The target is D,D-heptose 1,7-bisphosphate phosphatase from Candidatus Borkfalkia ceftriaxoniphila.

Target sequence: MYFREPTVIRCVFFDRDGTLGTLDDVRYPQTFRLFPDAKKTIDALKARGMFVFIASNQSCVARGTDGGYDFAREFSLLGADDWFICPHDKKDGCACRKPKTGLLDEAVRKYGLIRRECAMVGDRETDIECGRAAGMFTVLLDDSGAKLTEADVSVRSLSELLYLL

Starting minibinder sequence: QPLYTEEEAREDNAISRRFLALLKAEARAHGLPAPVVRFSAEVVEDDGREMVRIKVLLLISERLARLPRAREVLREIRETQPQFEIIIIN

Structure prediction before any mutation:
């Protein structure tokens, strides 16, 4: 059997809620707390020369509960290279709310990305569906280690990405 | 289970992603469930150096595993990818 060249990942998209940390209430983005390994994982991926982006649904904006929360400051302090946020409610019928691919498509256009060299990391199947529909490698974050998933691979913690990717 | 440097782990997992893609494509072509893949890594110290122990758990249906092309991929994984643990499921 002939082997094709190995697939190299050069860009990682992270979901925010449930993936980079936890929330007390999704209506209130200020209740977010990072996982202990989130910052160091992002720093290490960037040190390899990879792009690190955030792709998140934030319906709190459409619902008016976000209190003017400064997502850009949070993501900048995390070390993300850029972020792509859907501010809509599910009922708004937008093109960007995951599992639709609009957030990922925008990043691909803006940075000239090659989809098969991108990974989408999330904790929900909507993230996995989004990444797959965008032609990307998909990683489910599942600390239980027991979920059945359509993702290409599951990990139990963010730091495992450093040895997977 | 083998021990890897961080760089070795990334290189081996890039190759592993290709094998997994072949199995997934074979499953789709035959209307079978895709394999389930779980990755784990444990950081350990070996002779004063930071190393990592890697395990790739591959859960694959018996129907998929018996297909000629899938059998060839699984054979290659067994011969060249010691981090894999392959489990055949109903």
């Amino acid at each position: 059997m002939y082997f094709r060249e190995p697939t190299v990942i050069r860009c990682v998209f992270f979901d925010r809620d449930g993936t980079l940390g936890t929330l007390d209430d999704v209506r209130y983005p200020q209740t977010f707390r990072l996982f202990p390994d989130a910052k160091k994982t992002i720093d290490a991926l960037k040190a390899r020369g990879m792009f690190v982006f955030i792709a998140s649904n934030q319906s709190c904006v459409a619902r008016g509960t976000d209190g003017g929360y400064d997502f850009a400051r949070e993501f900048s302090l995390l070390g993300a290279d850029d972020w792509f946020i859907c501010p809509h409610d599910k009922k708004d019928g937008c093109a960007c709310r995951k599992p639709k691919t609009g957030l990922l498509d925008e990043a691909v256009r803006k940075y000239g990305l090659i989809r098969r060299e991108c990974a989408m990391v999330g904790d929900r199947e909507t993230d996995i569906e989004c990444g797959r529909a965008a032609g990307m490698f998909t990683v489910l974050l599942d600390d239980s280690g027991a979920k059945l998933t359509e993702a290409d691979v599951s990990v139990r913690s963010l730091s495992e990405l450093l040895y997977l990717l | 289970q083998p021990l890897y440097t961080e760089e070795e782990a990334r290189e081996d997992n890039a190759i592993s992603r290709r094998f997994l893609a072949l199995l997934k494509a074979e499953a789709r072509a035959h209307g079978l469930p895709a394999p389930v893949v779980r990755f784990s890594a444990e950081v350990v110290e070996d002779d004063g150096r930071e190393m990592v122990r890697i395990k790739v758990l591959l859960l694959i249906s018996e129907r998929l595993a018996r297909l000629p092309r899938a059998r060839e991929v699984l054979r290659e994984i067994r011969e060249t990818q010691p981090q894999f643990e392959i489990i055949i499921i109903n």

All structures and binding changes here are computed predictions, not experimental observations.

With the starting binder as the reference, what does N13L+F39W+S40Y+E72W do? The binder's F39 pairs its backbone with target S154 and rests against V155, E160, Y163 and L164. N13 hydrogen-bonds to the target's Y163 backbone, while S40 and E72 only graze the target.

Prediction: Computed affinity falls sharply, and the binder cannot be placed reliably. Tryptophan may be too large for the space at 39, but any of the mutations could contribute.

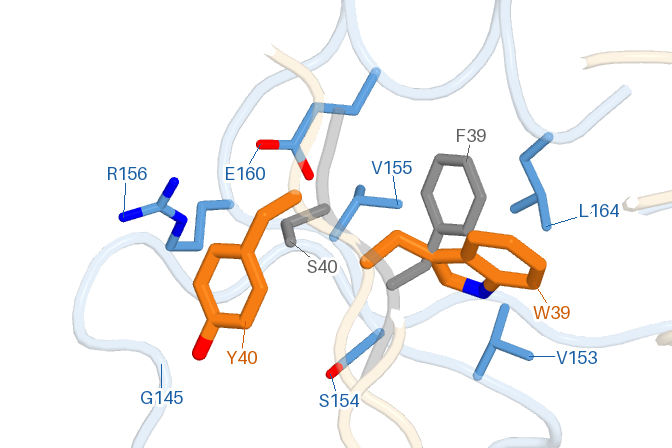
F39W and S40Y near target S154, V155 and E160, with old side chains gray, new ones orange and target residues blue. In every panel, a dashed line is a polar contact in that particular model; a bond that most other predictions lack is treated as absent in the text.

How does R10E+F19L+L22D+R38N compare? On the binder's first helix, R10 lies near the like-charged target R48, F19 touches target F3, and L22 touches target M1. On its second strand, R38 hydrogen-bonds to the backbone of target G145 and A146.

Prediction: The design is expected to bind far more weakly. E10 gains a salt bridge with target R48 and N38 bonds to target S154, but L19 and D22 disengage. Losing the N-terminal contacts and arginine's reach to the loop probably outweighs the better charge match.

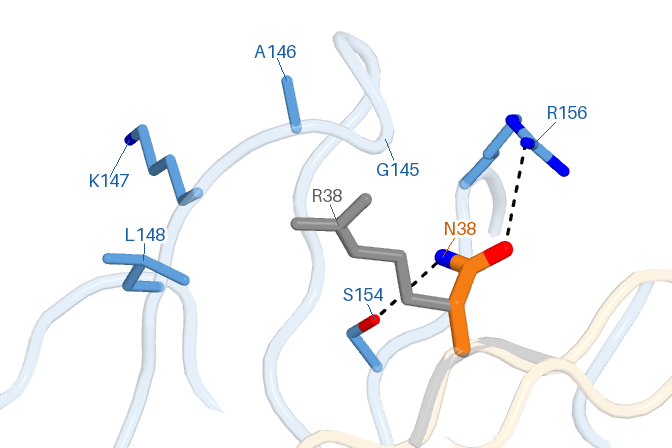
R38N beside target G145, A146 and S154.

What follows from N13Q+A41G+L57T+V73L? Binder N13 contacts target Y163 and L164, A41 bonds through its backbone to target E160 and touches Y163, and V73 meets target M1. L57 has no lasting contact.

Prediction: Modelled affinity rises, and this design becomes the reference. Q13 keeps only the target L164 contact, G41 keeps only its backbone bond, and neither T57 nor L73 engages steadily. These thinner contacts do not explain the gain.

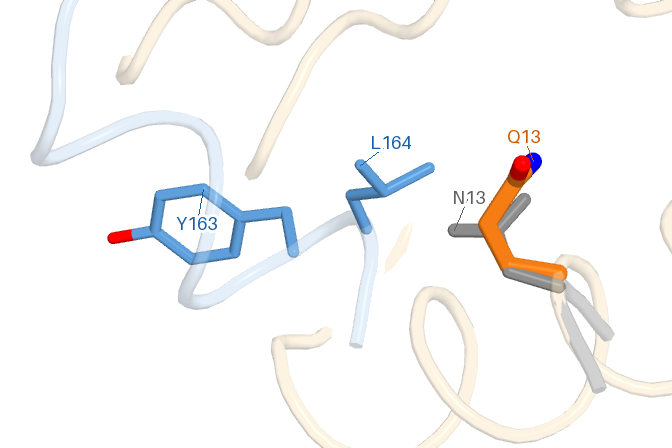
N13Q next to target Y163 and L164.

What happens with I15F+R18S+I89V? In the reference, R18 leans on target F3, while I15 and I89 make no persistent contact.

Prediction: These mutations are predicted to improve binding and are carried forward. F15 settles against target P6, S18 hydrogen-bonds to target T7 and the E5 backbone, and binder L22 now meets target R4. A short polar side chain beside an aromatic one may let the target's N-terminal segment lie closer along the helix.

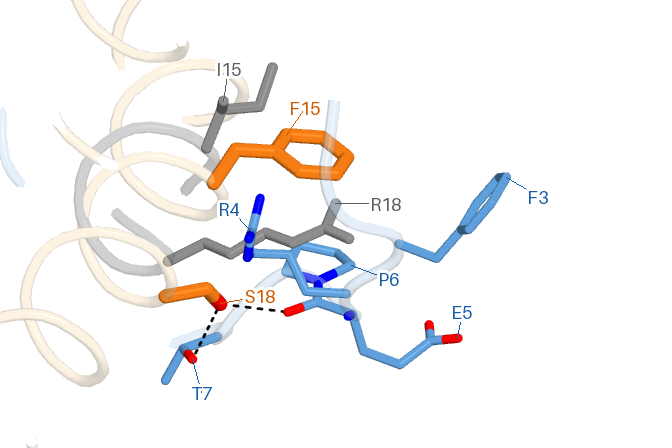
R18S and I15F along target F3, R4, E5, P6 and T7.

How does L22M+V43P+V56F fare? Binder L22 rests on target R4 and V43 on target Y163, while V56, in the third strand, has no regular partner on the target.

Prediction: A large drop in predicted affinity leaves the reference unchanged. F56 reaches target V153 and L164, but M22 and P43 only skim their partners, and binder A9, V36 and R38 each lose contacts. The added ring may push the surrounding interface out of position.

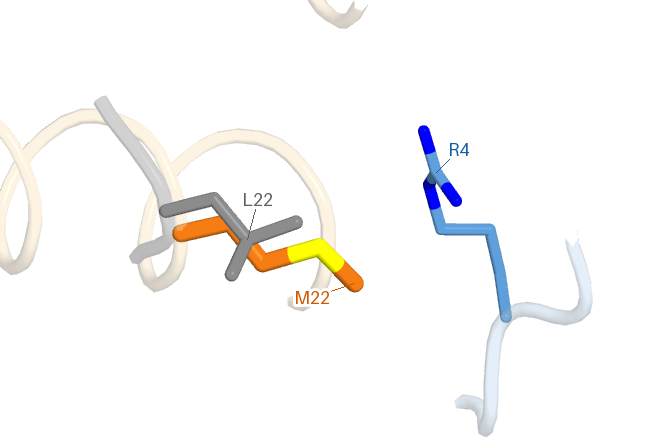
L22M beside target R4.

What is the effect of E6Q+F19Y+L22F+E76N? Binder E6 forms a salt bridge with target R48 and touches Y163. F19 and L22 lie against target R4. E76, on the third helix, pairs with that arginine and also contacts target M1 and Y2.

Prediction: The combination is predicted to impair binding. Both salt bridges disappear, Q6 stays on target Y163, and Y19 and F22 turn to target F3. N76 holds nothing, so a looser grip on the target's N-terminus is one possible cause.

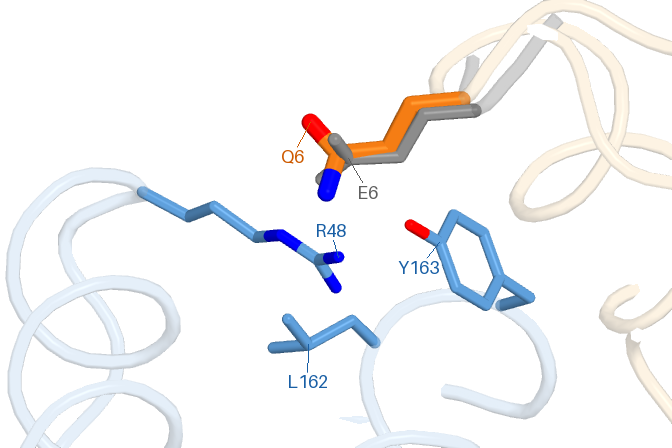
E6Q near target R48, L162 and Y163.

Where does L22M+R38S+S40R lead? Binder L22 touches target R4, R38 bonds to the backbone of target A146 and K147, and S40 brushes target E160.

Prediction: Computed affinity falls. M22 shifts to target Y2, R40 lies against the like-charged target R156, and S38 only grazes the target's V153 and S154. Serine is probably too short to replace arginine as a donor to the loop's carbonyls.

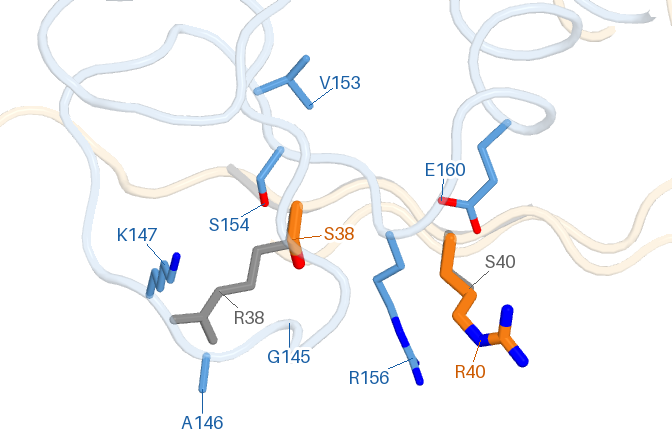
R38S and S40R near target A146, K147, S154 and R156.

What about R10Q+S18Y+E72H+E76I? Binder R10 touches target R48 and L165, and S18 bonds to target E5 and T7. E72 brushes target Y2, while E76 holds target M1, Y2 and R4.

Prediction: Modelled binding weakens greatly. Q10 touches target R48 and Y163, but H72 and I76 are disengaged. Y18 covers target F3, R4 and P6 without serine's hydrogen bonds, and binder A14 loses its backbone bond to target T7. The ring may hold that segment away from the helix.

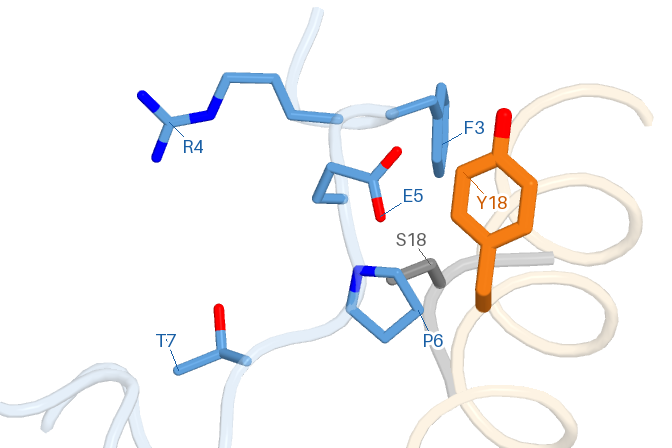
S18Y along target F3, R4, E5, P6 and T7.

What does E6P+S40R+V43P+E76W bring? Binder E6 and E76 form salt bridges with target R48 and R4, respectively, and E76 also contacts target M1 and Y2. V43 rests on target Y163, and S40 grazes target E160.

Prediction: Predicted affinity rises, making this the new reference. W76 lies against target M1 and Y2, P6 stays on target Y163, and binder R10 gains backbone-directed bonds to target L162 and Y163. Tryptophan's broad face and a better-seated helix may repay the lost salt bridges. R40, again beside target R156, and P43, again just skimming Y163, are evidently tolerated, which shifts suspicion to their earlier companions.

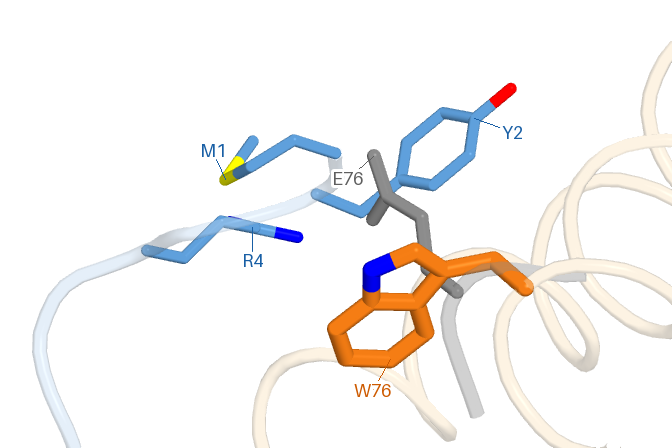
E76W beside target M1, Y2 and R4.

How does the binder respond to F15L+F39K+W76F? Its F15 now touches target F3, W76 covers target M1 and Y2, and F39 sits among target V155, E160, Y163 and L164.

Prediction: Computed affinity drops steeply, with no trustworthy binding arrangement. Lysine would put a charge into a largely hydrophobic site, and the other mutations shrink nonpolar surfaces. Their effects cannot be separated.

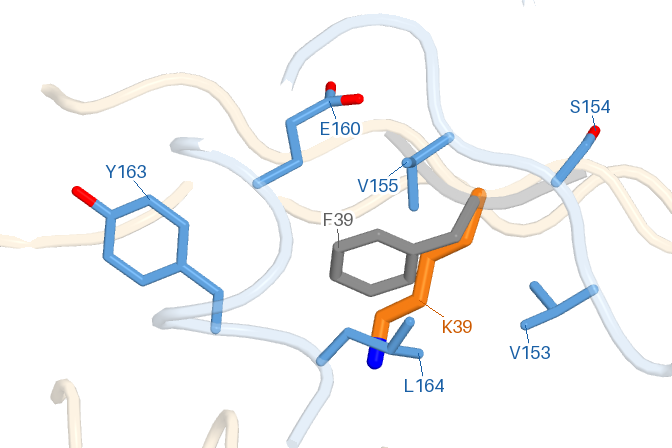
F39K, overlaid on the reference's pose, among target V155, E160, Y163 and L164.

What comes of R17A+L22V+F39V+E72D? Binder R17 bonds to the backbone of target T7 and L164 and touches F137. L22 meets target R4, E72 bonds to target Y2, and F39 occupies the site beside target L164.

Prediction: This set is predicted to impair binding severely, and the binder's position is uncertain. Every side chain gets smaller. Alanine cannot bridge the target's two ends as arginine does, and valine probably underfills the site at 39.

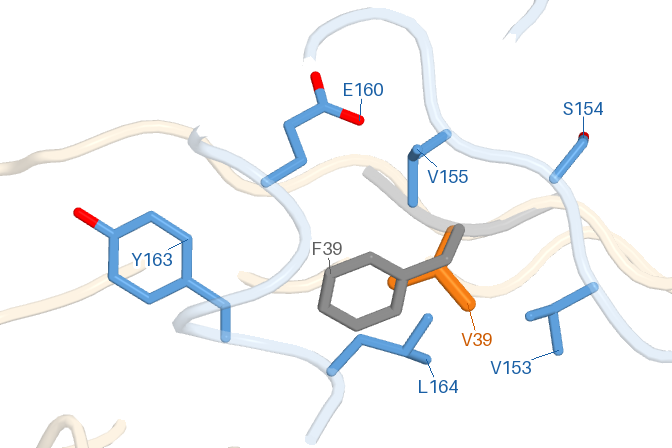
F39V among target V155, E160, Y163 and L164.

What changes with A14M+V36S+L59K? Binder A14 shares a backbone hydrogen bond with target T7, while V36 and L59 lightly touch the target loop around L148.

Prediction: Expected affinity falls a long way. None of the new residues engages steadily. Binder R38 gains a bond to target G145, but R10 loses its bonds to target L162 and Y163, and S18 its bond to the target's T7 backbone. A long side chain at 14 may prevent the helix from approaching closely.

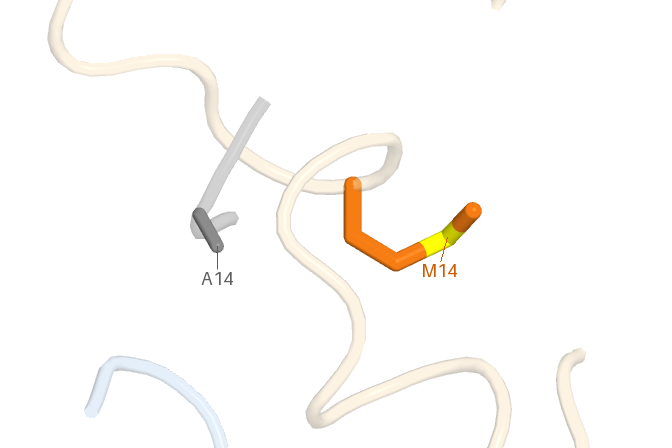
A14M with the old binder overlaid on the new pose, where no target residue is near enough to draw.

How does R10S+A14V+R17F+L73W perform? Binder R10 bonds to target L162 and Y163, A14 to target T7, and R17 to target T7 and L164. L73 touches target Y2.

Prediction: Binding is computed to be much weaker. S10 only grazes the target, V14 disengages, and binder S18 lets go of target T7. F17 keeps target F137 but cannot donate arginine's hydrogen bonds, while W73 meets target M1. Dismantling the helix's polar network is the likely cost.

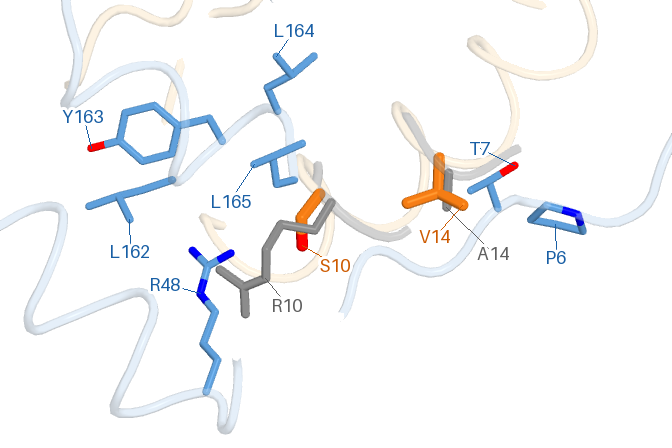
R10S and A14V near target T7, R48, L162 and Y163.

What results from P6H+A14V+E50D? Binder P6 rests on target Y163, E50 hydrogen-bonds to that tyrosine, and A14 pairs with the target's T7 backbone.

Prediction: Modelled affinity falls. H6 keeps the tyrosine contact, but V14 and the shorter D50 lose their partners. Binder R10 again loses its bonds to target L162 and Y163, as with methionine at 14, which suggests that extra bulk there displaces the helix.

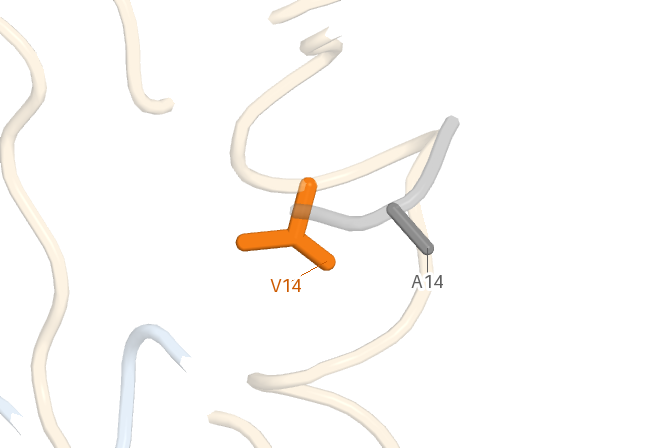
A14V with the old binder overlaid on the new pose, with no target residue in drawing range.

What does A9E+A14L+L22Q+R40F do? Binder A9 touches target Y163, A14 bonds to target T7, L22 meets target R4, and R40 lies against target R156.

Prediction: Computed affinity falls sharply, and no dependable pose emerges. Phenylalanine removes a like-charge pairing, but crowding at 9 and 14 may matter more. With the pose uncertain, that remains a guess.

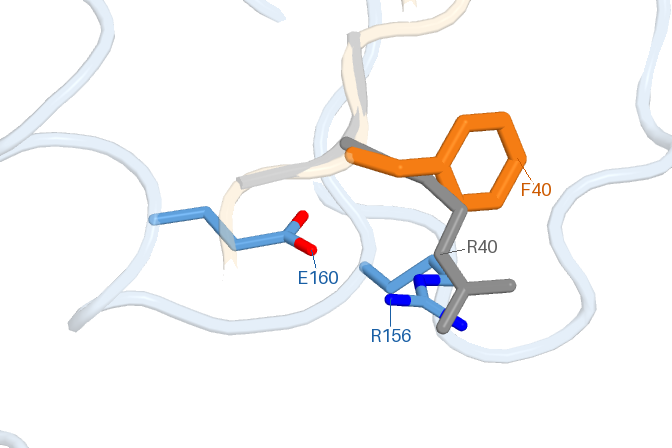
R40F near target R156 and E160.

The best design overall is the reference established by E6P+S40R+V43P+E76W, which also carries N13Q+A41G+L57T+V73L and I15F+R18S+I89V. It is predicted to bind far better than the starting binder, with a confidently modelled interface.

Final sequence: QPLYTPEEAREDQAFSRSFLALLKAEARAHGLPAPVVRFRGEPVEDDGREMVRIKVTLLISERLARLPRARELLRWIRETQPQFEIIIVN

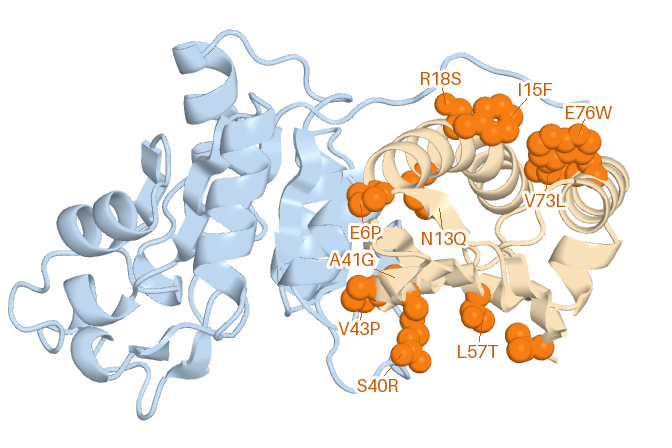
The final complex, with the target pale blue, the binder pale orange and side chains that differ from the start as orange spheres.

The predictions favor a binder that holds both ends of the target chain. At the C-terminal end, binder V37 and F39 pair through their backbones with target S154, and phenylalanine at 39 fills the site beside V155, Y163 and L164. Compact binder residues at 6, 9 and 52 surround target Y163, with glutamate at 50 bonding to it. Arginines at 10, 17 and 38 supply long hydrogen-bond donors for the target's backbone.

Along the target's N-terminal segment, the favored binder residues are alanine at 14, serine at 18, leucine at 22, and aromatic rings at 15 and 76.

The predictions argue against enlarging 14 or 18, replacing F39, or trading away those three arginines merely to improve charge matching. Because mutations always came in groups, these preferences remain inferences about individual positions.